The target was ribonuclease VapC, the toxin of a type of toxin–antitoxin system common in bacteria. The site was a mostly helical surface where charged side chains lay among hydrophobic ones, and the binder was a 66-residue minibinder. All structures and changes in binding described here were computed predictions rather than experimental observations.

Target sequence: MLRHMLATNLCIRVLRDRPPGLRSRFNAEAETLCISTITLTELLHGAAKSGRPAENRREVEGFASRLAVLPFDEAAAAHAGEITAVLERQGRIIGPYDLLIAGHARSRGLVVITGNLGEFRRVDGLRAEDWLGEG

Starting binder: QEFSPREKELLKRFNRIKEEAKRNGKSPEERVEALRREADRLLEENSSPEAQRSIRRAFREATRFD

In silico complex, binder last:
């Protein structure tokens, strides 16, 4: 059963194994982990614009093969649209890709794992956790 | 939970492919790519949700980060 959706910045930290031991935790939890295709888009974009596009793309594809990748669907879109409207009215909008990821995770009842807890906690009805332990 | 007998057989199959790729000088990412090709073939051949779950579970175990 899926429990956690990794936000993009957490995925980057796993790829770098920073802090050390993060990959071990990923391995232990892999059956319950997923990413949105929104995160996959961001990772592939980073690879495409990097100094080593082919190598970095293979690394992203290898990472994505290790967990569930969930298509951003109509239910995710409905949640993301609501979140965006609410945060805009509050003057507390977060990054556009993070809004989509938040909507996706909330639509599936998943906990977001992120290195930027403060932004995701602005989203009502969404649980978020910080695996990095940096405070 | 613990791996079923079927999942153990799948894992043995993936591990054989991984070791062959390693002997042939393939990088860690190239080994994962080889395993993914086999997993995709198995997923296409096996449509039941239970079979697909077993294939994905064995694949994830075989591709754990070092």

The site drew on two parts of the target: Val14 and the stretch from Arg23 to Glu31, and the stretch from Arg58 to Leu67. The binder faced it with helix 2, helix 3 and its C-terminal loop. Each mutant was made from, and compared with, the best design so far, called the incumbent.

The V32D mutant ranked lower than the starting design and was set aside. Binder Val32, in helix 2, had only grazed target Gly62, Ser65 and Arg66, and with aspartate there the binder could not be placed reliably. So light a contact does not explain the result, though a carboxylate may have been costly to shield from water against the target helix, even near an arginine.

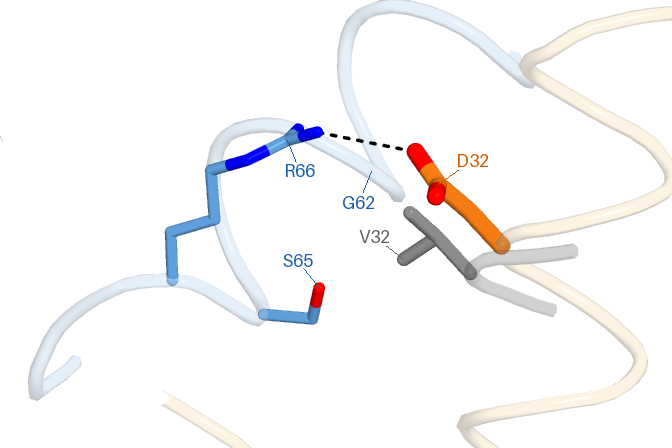
V32D near target Gly62, Ser65 and Arg66, with the old side chain in gray, the new one in orange and target residues in blue. These views use one predicted model apiece and draw its polar contacts as dashes; only those that persist from model to model count as bonds in the text.

R64E, in the terminal loop, was expected to hurt binding and was not kept. Binder Arg64 had rested against target Asn27 and donated a hydrogen bond to its backbone. The mutant had no dependable binding geometry. Glutamate cannot donate such a bond, and its charge may also have been unwelcome in the neighborhood of target Glu31.

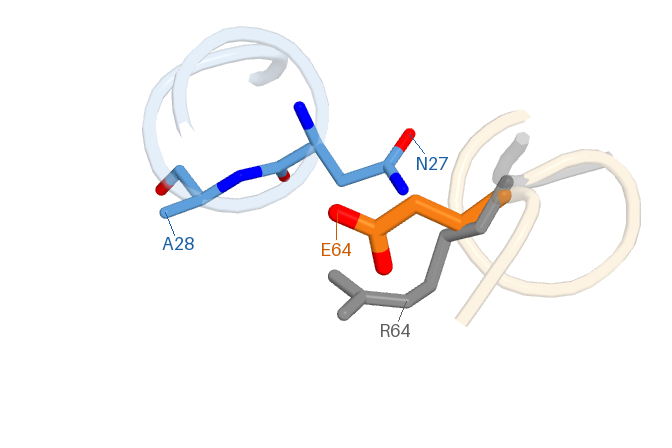
R64E laid onto the earlier design's pose, beside target Asn27 and Ala28.

Together, R64Q and F65S ranked lower, leaving the starting design as the incumbent. Binder Phe65 had nestled among target Val14, Arg23, Phe26 and Arg66, with a backbone hydrogen bond to Asn27. The mutant's placement was too uncertain to assign contacts. Serine is probably too small and polar to cover that patch of hydrophobic side chains and arginine stems, but its effect could not be separated from the loss of binder Arg64.

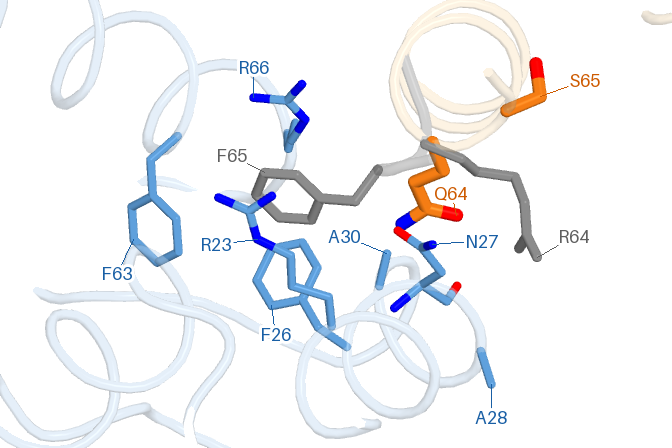
R64Q and F65S superimposed on the earlier pose, with target Arg23, Phe26, Asn27, Phe63 and Arg66.

The pair T63R and F65Q was also expected to hurt and was dropped. Binder Thr63, at the end of helix 3, had made a backbone hydrogen bond to target Arg66, and no trustworthy arrangement emerged for the mutant. The new arginine may have been repelled by target Arg66, while glutamine removed the aromatic ring from the hydrophobic patch. Either edit could have been responsible.

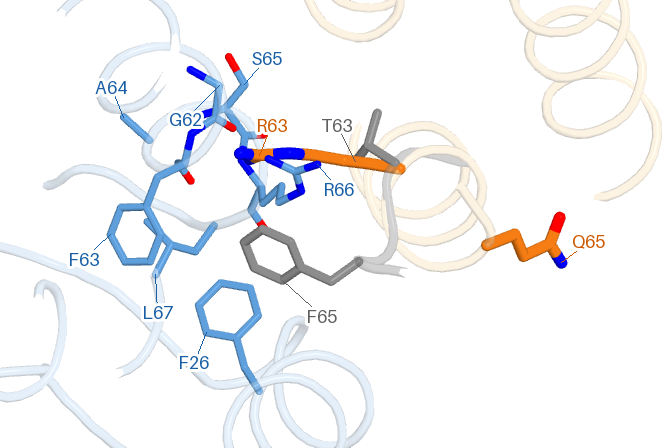
T63R and F65Q laid onto the earlier pose, near target Phe26, Phe63, Ser65, Arg66 and Leu67.

With E33V, in helix 2, the design ranked far higher and became the incumbent. Binder Glu33 had hardly reached target Arg58, whereas valine settled against target Glu61. The likely benefit was that a negative charge near an acidic residue gave way to a compact, neutral group able to lie along its aliphatic part. Binder Phe59 lost its packing against target Ser65, evidently an affordable loss.

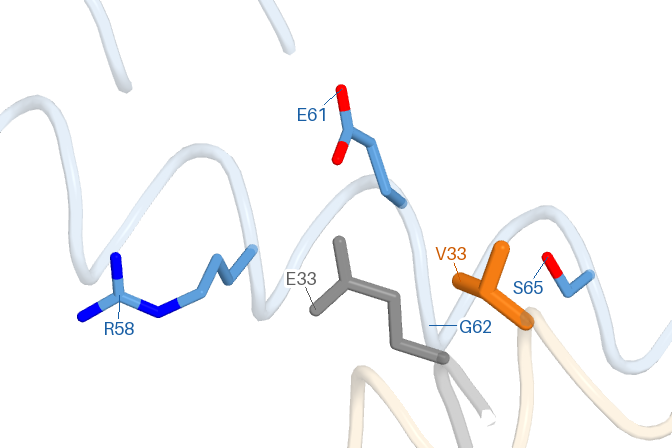
E33V facing target Arg58, Glu61, Gly62 and Ser65.

F65Y was expected to help, and it was carried forward with E33V. The binder's tyrosine kept the contacts with target Arg23, Phe26 and Arg66 and the backbone hydrogen bond to Asn27. It also touched target Phe63 in place of Val14 and added a hydrogen bond to Arg66. A ring tipped with a hydroxyl plausibly suited a hydrophobic patch with a polar rim.

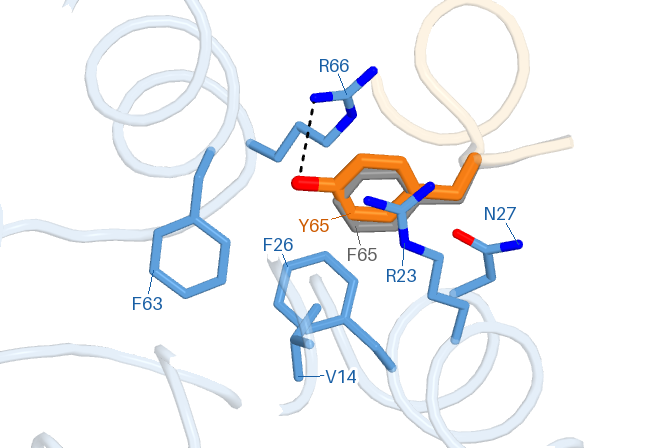
F65Y among target Val14, Arg23, Phe26, Asn27, Phe63 and Arg66.

Combining F59V and R60L in helix 3 left the ranking about the same, so the incumbent stayed. Binder Phe59 had only brushed target Ser65 and Arg66, and valine made no lasting contact. Binder Arg60 had leaned on target Ala30 and formed a salt bridge with Glu31, while leucine lay against both. Binder Tyr65 also lost its hydrogen bond to target Arg66. Either these polar links were worth little, or the new packing made up for them.

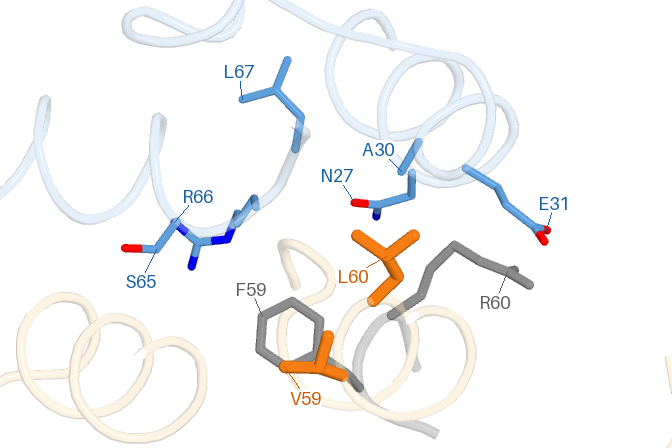
F59V and R60L with target Ala30, Glu31, Ser65 and Arg66.

The mutant carrying E29D and R60H ranked higher and took over as the incumbent. In helix 2, binder Glu29 had by then been touching target Arg58, Glu59 and Gly62 and forming a salt bridge with Arg66. The shorter aspartate kept all of these but the Arg58 contact, although it sat close to the like charge of Glu59. Binder His60 gave up the salt bridge to target Glu31, but lay against Ala30 and Glu31 and hydrogen-bonded to the backbone of Arg66. Binder Val32 also shifted from target Gly62 to Ser65. The new hydrogen bond or a less flexible salt bridge could have contributed, but neither edit was tested alone.

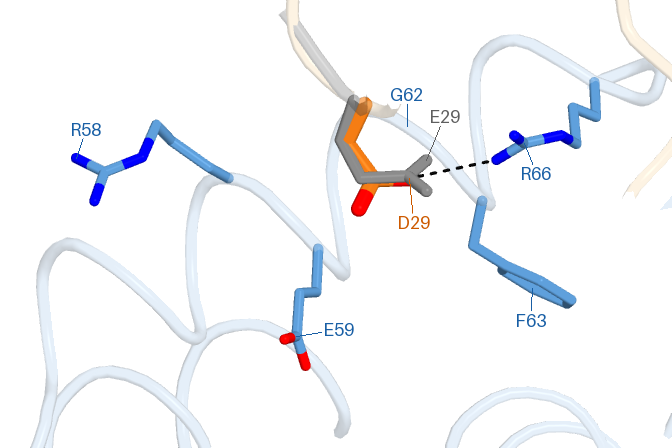
E29D beside target Arg58, Glu59, Gly62, Phe63 and Arg66.

V33Y with R64F was expected to hurt badly, and both edits were discarded. Binder Val33 had rested on target Glu61, and binder Arg64 on target Asn27, but the mutant could not be positioned with any certainty. Tyrosine may have been too bulky between the helices, or phenylalanine a poor partner for the polar asparagine.

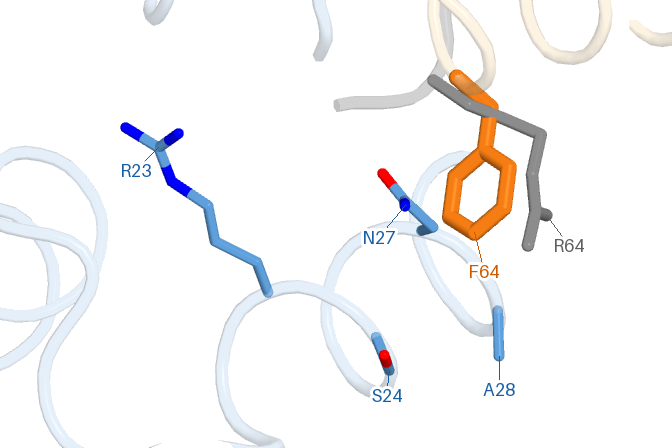
R64F overlaid on the earlier pose, near target Arg23, Ser24, Asn27 and Ala28.

On its own, D29N ranked lower, so the binder kept Asp29. Asparagine touched target Arg58 and Gly62 and hydrogen-bonded to Glu59 and Arg66. It thus relieved the repulsion from Glu59 but gave up the salt bridge to Arg66. Since the two side chains are nearly the same size, the result suggested that the charge pairing was worth more than the repulsion cost.

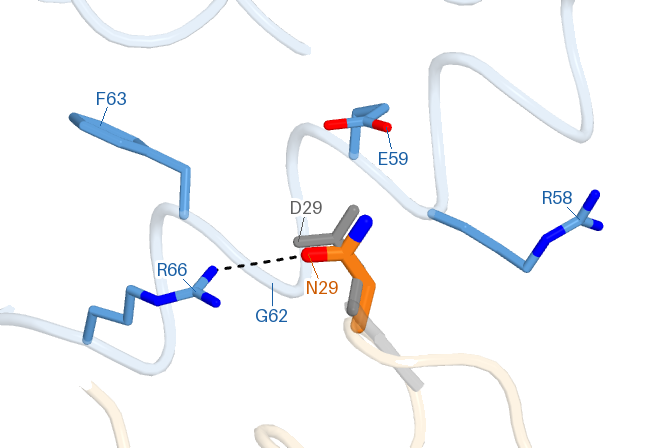
D29N with target Arg58, Glu59, Gly62, Phe63 and Arg66.

Little change was expected from R36P and H60F together, and neither was adopted. Binder Arg36, in helix 2, had lain against target Ser65 and hydrogen-bonded to its backbone; proline kept only the packing. Like histidine, binder Phe60 covered target Ala30 and Glu31, but it lacked the bond to the Arg66 backbone. Elsewhere, binder Glu30 gained a salt bridge to target Arg58, binder Thr63 packed against target Arg66, and binder Val32 moved from target Ser65 back to Gly62. These adjustments may have offset the lost hydrogen bonds and the strain that proline usually brings to a helix.

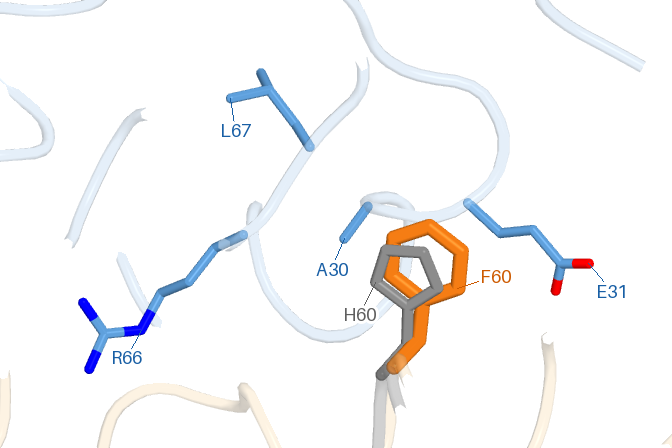
H60F next to target Ala30, Glu31, Arg66 and Leu67.

The D29R and V33L mutant ranked far lower than the incumbent and went no further. Binder Arg29 touched target Arg58 and formed a salt bridge with Glu59, but it lost the bridge to Arg66 and brought positive charge close to Arg23. Binder Leu33 met target Glu61 as valine had. The charge reversal seemed the likelier cause, in line with D29N, although the larger leucine could have played a part.

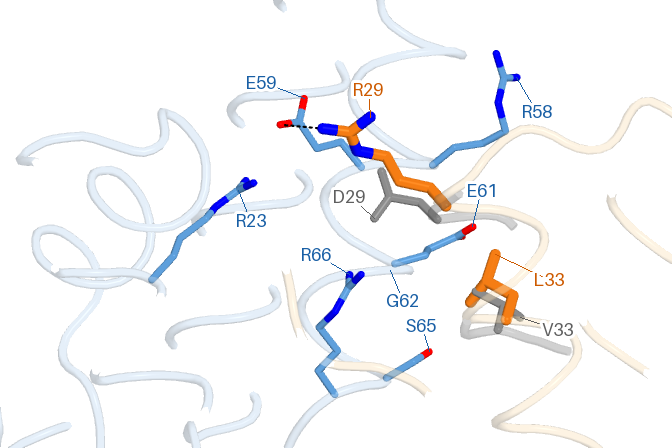
D29R and V33L among target Arg23, Arg58, Glu59, Glu61 and Arg66.

E30M, in helix 2, ranked about level with the incumbent and was not retained. The binder's glutamate and methionine both lay against target Arg58. That contact apparently depended little on charge, since a neutral side chain of similar reach served as well.

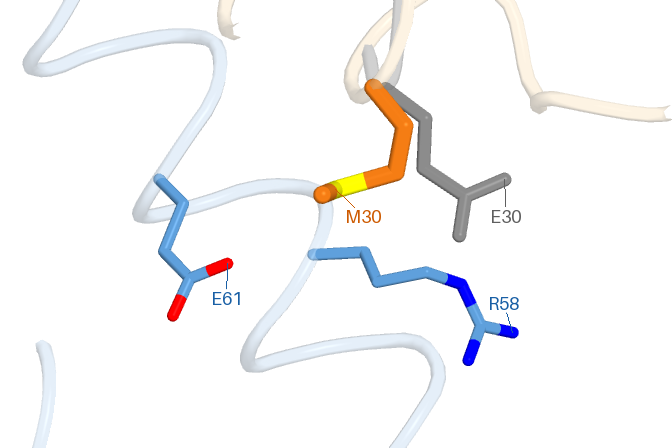
E30M beside target Arg58 and Glu61.

The loop edits R64K and Y65I were together expected to hurt, and the incumbent held. Binder Lys64 still rested on target Asn27. Binder Ile65 kept the contacts with target Arg23, Phe26 and Arg66 and the backbone hydrogen bond to Asn27, but missed Val14, which the incumbent's tyrosine reached. A new backbone hydrogen bond from binder Asp66 to target Arg23 did not make up the difference. Isoleucine probably filled the patch less fully than a ring, though a cost from lysine could not be excluded.

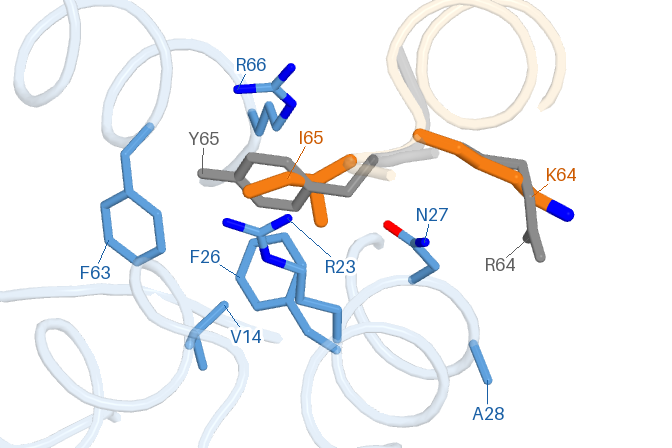
R64K and Y65I with target Val14, Arg23, Phe26, Asn27 and Arg66.

R36K made no real difference to the ranking, and the binder kept its arginine. Lysine stayed against target Ser65 without the hydrogen bond to its backbone. As with the proline mutant, this suggested that the bond contributed little.

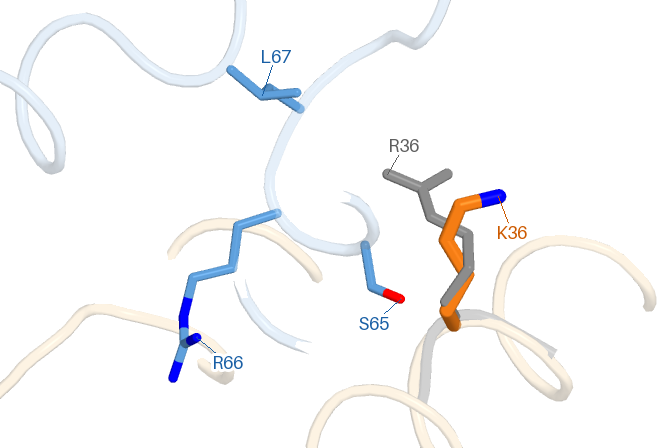
R36K near target Ser65, Arg66 and Leu67.

In helix 3, R57H was expected neither to help nor to hurt, and it was left out. Binder Arg57 had formed a salt bridge with target Glu31 in the starting design but scarcely reached it in the incumbent. Histidine did lie against Glu31, yet this seemingly peripheral contact brought no evident gain.

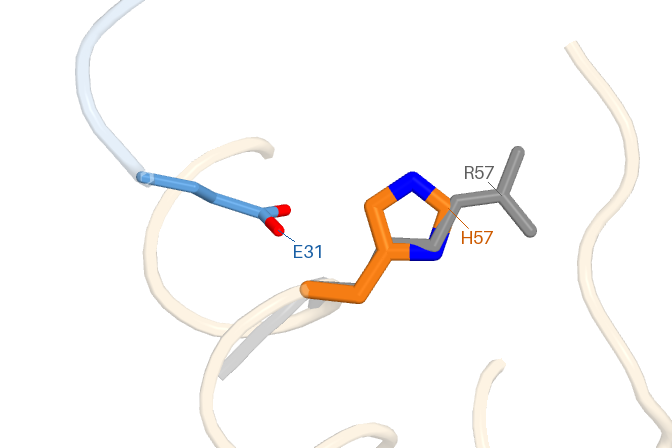
R57H beside target Glu31.

The best design overall carried E29D, E33V, R60H and F65Y. It ranked far higher than the starting design, and its interface was predicted with confidence.

Final binder: QEFSPREKELLKRFNRIKEEAKRNGKSPDERVVALRREADRLLEENSSPEAQRSIRRAFHEATRYD

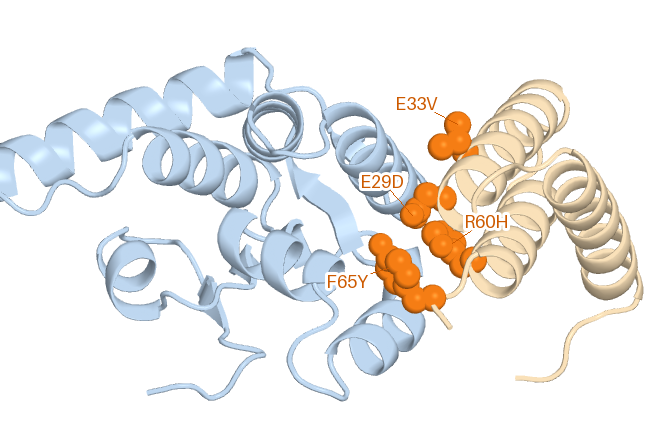
The whole final complex, with the target in pale blue, the binder in pale orange and the side chains changed by E29D, E33V, R60H and F65Y as orange spheres.

Along binder helix 2, the predictions favored a compact, uncharged side chain at position 33, where valine against target Glu61 gave the largest gain. They also favored an acid at position 29, paired with target Arg66 despite the nearby Glu59, and valine over aspartate at position 32, beside target Ser65 and Arg66.

Toward the binder's C-terminus, they favored an aromatic ring at position 65 to cover target Val14, Arg23, Phe26 and Arg66. Tyrosine ranked above phenylalanine, although its extra hydrogen bond was absent from the final model and so was an uncertain explanation. The best design also kept Thr63, with its backbone hydrogen bond to target Arg66, and Arg64 against target Asn27. Binder His60 covered target Ala30 and Glu31, but leucine and phenylalanine were each tolerated there in double mutants, so packing may have mattered more than any one polar bond. Binder positions 30, 36, 57 and 59 accepted the replacements tried.

The edits to avoid, on these predictions, were an acid at binder position 32 or 64 and removal of the negative charge at 29. On the weaker evidence of paired edits, the predictions also disfavored arginine at 29 or 63, a side chain bulkier than valine at 33, phenylalanine at 64 and loss of the ring at 65.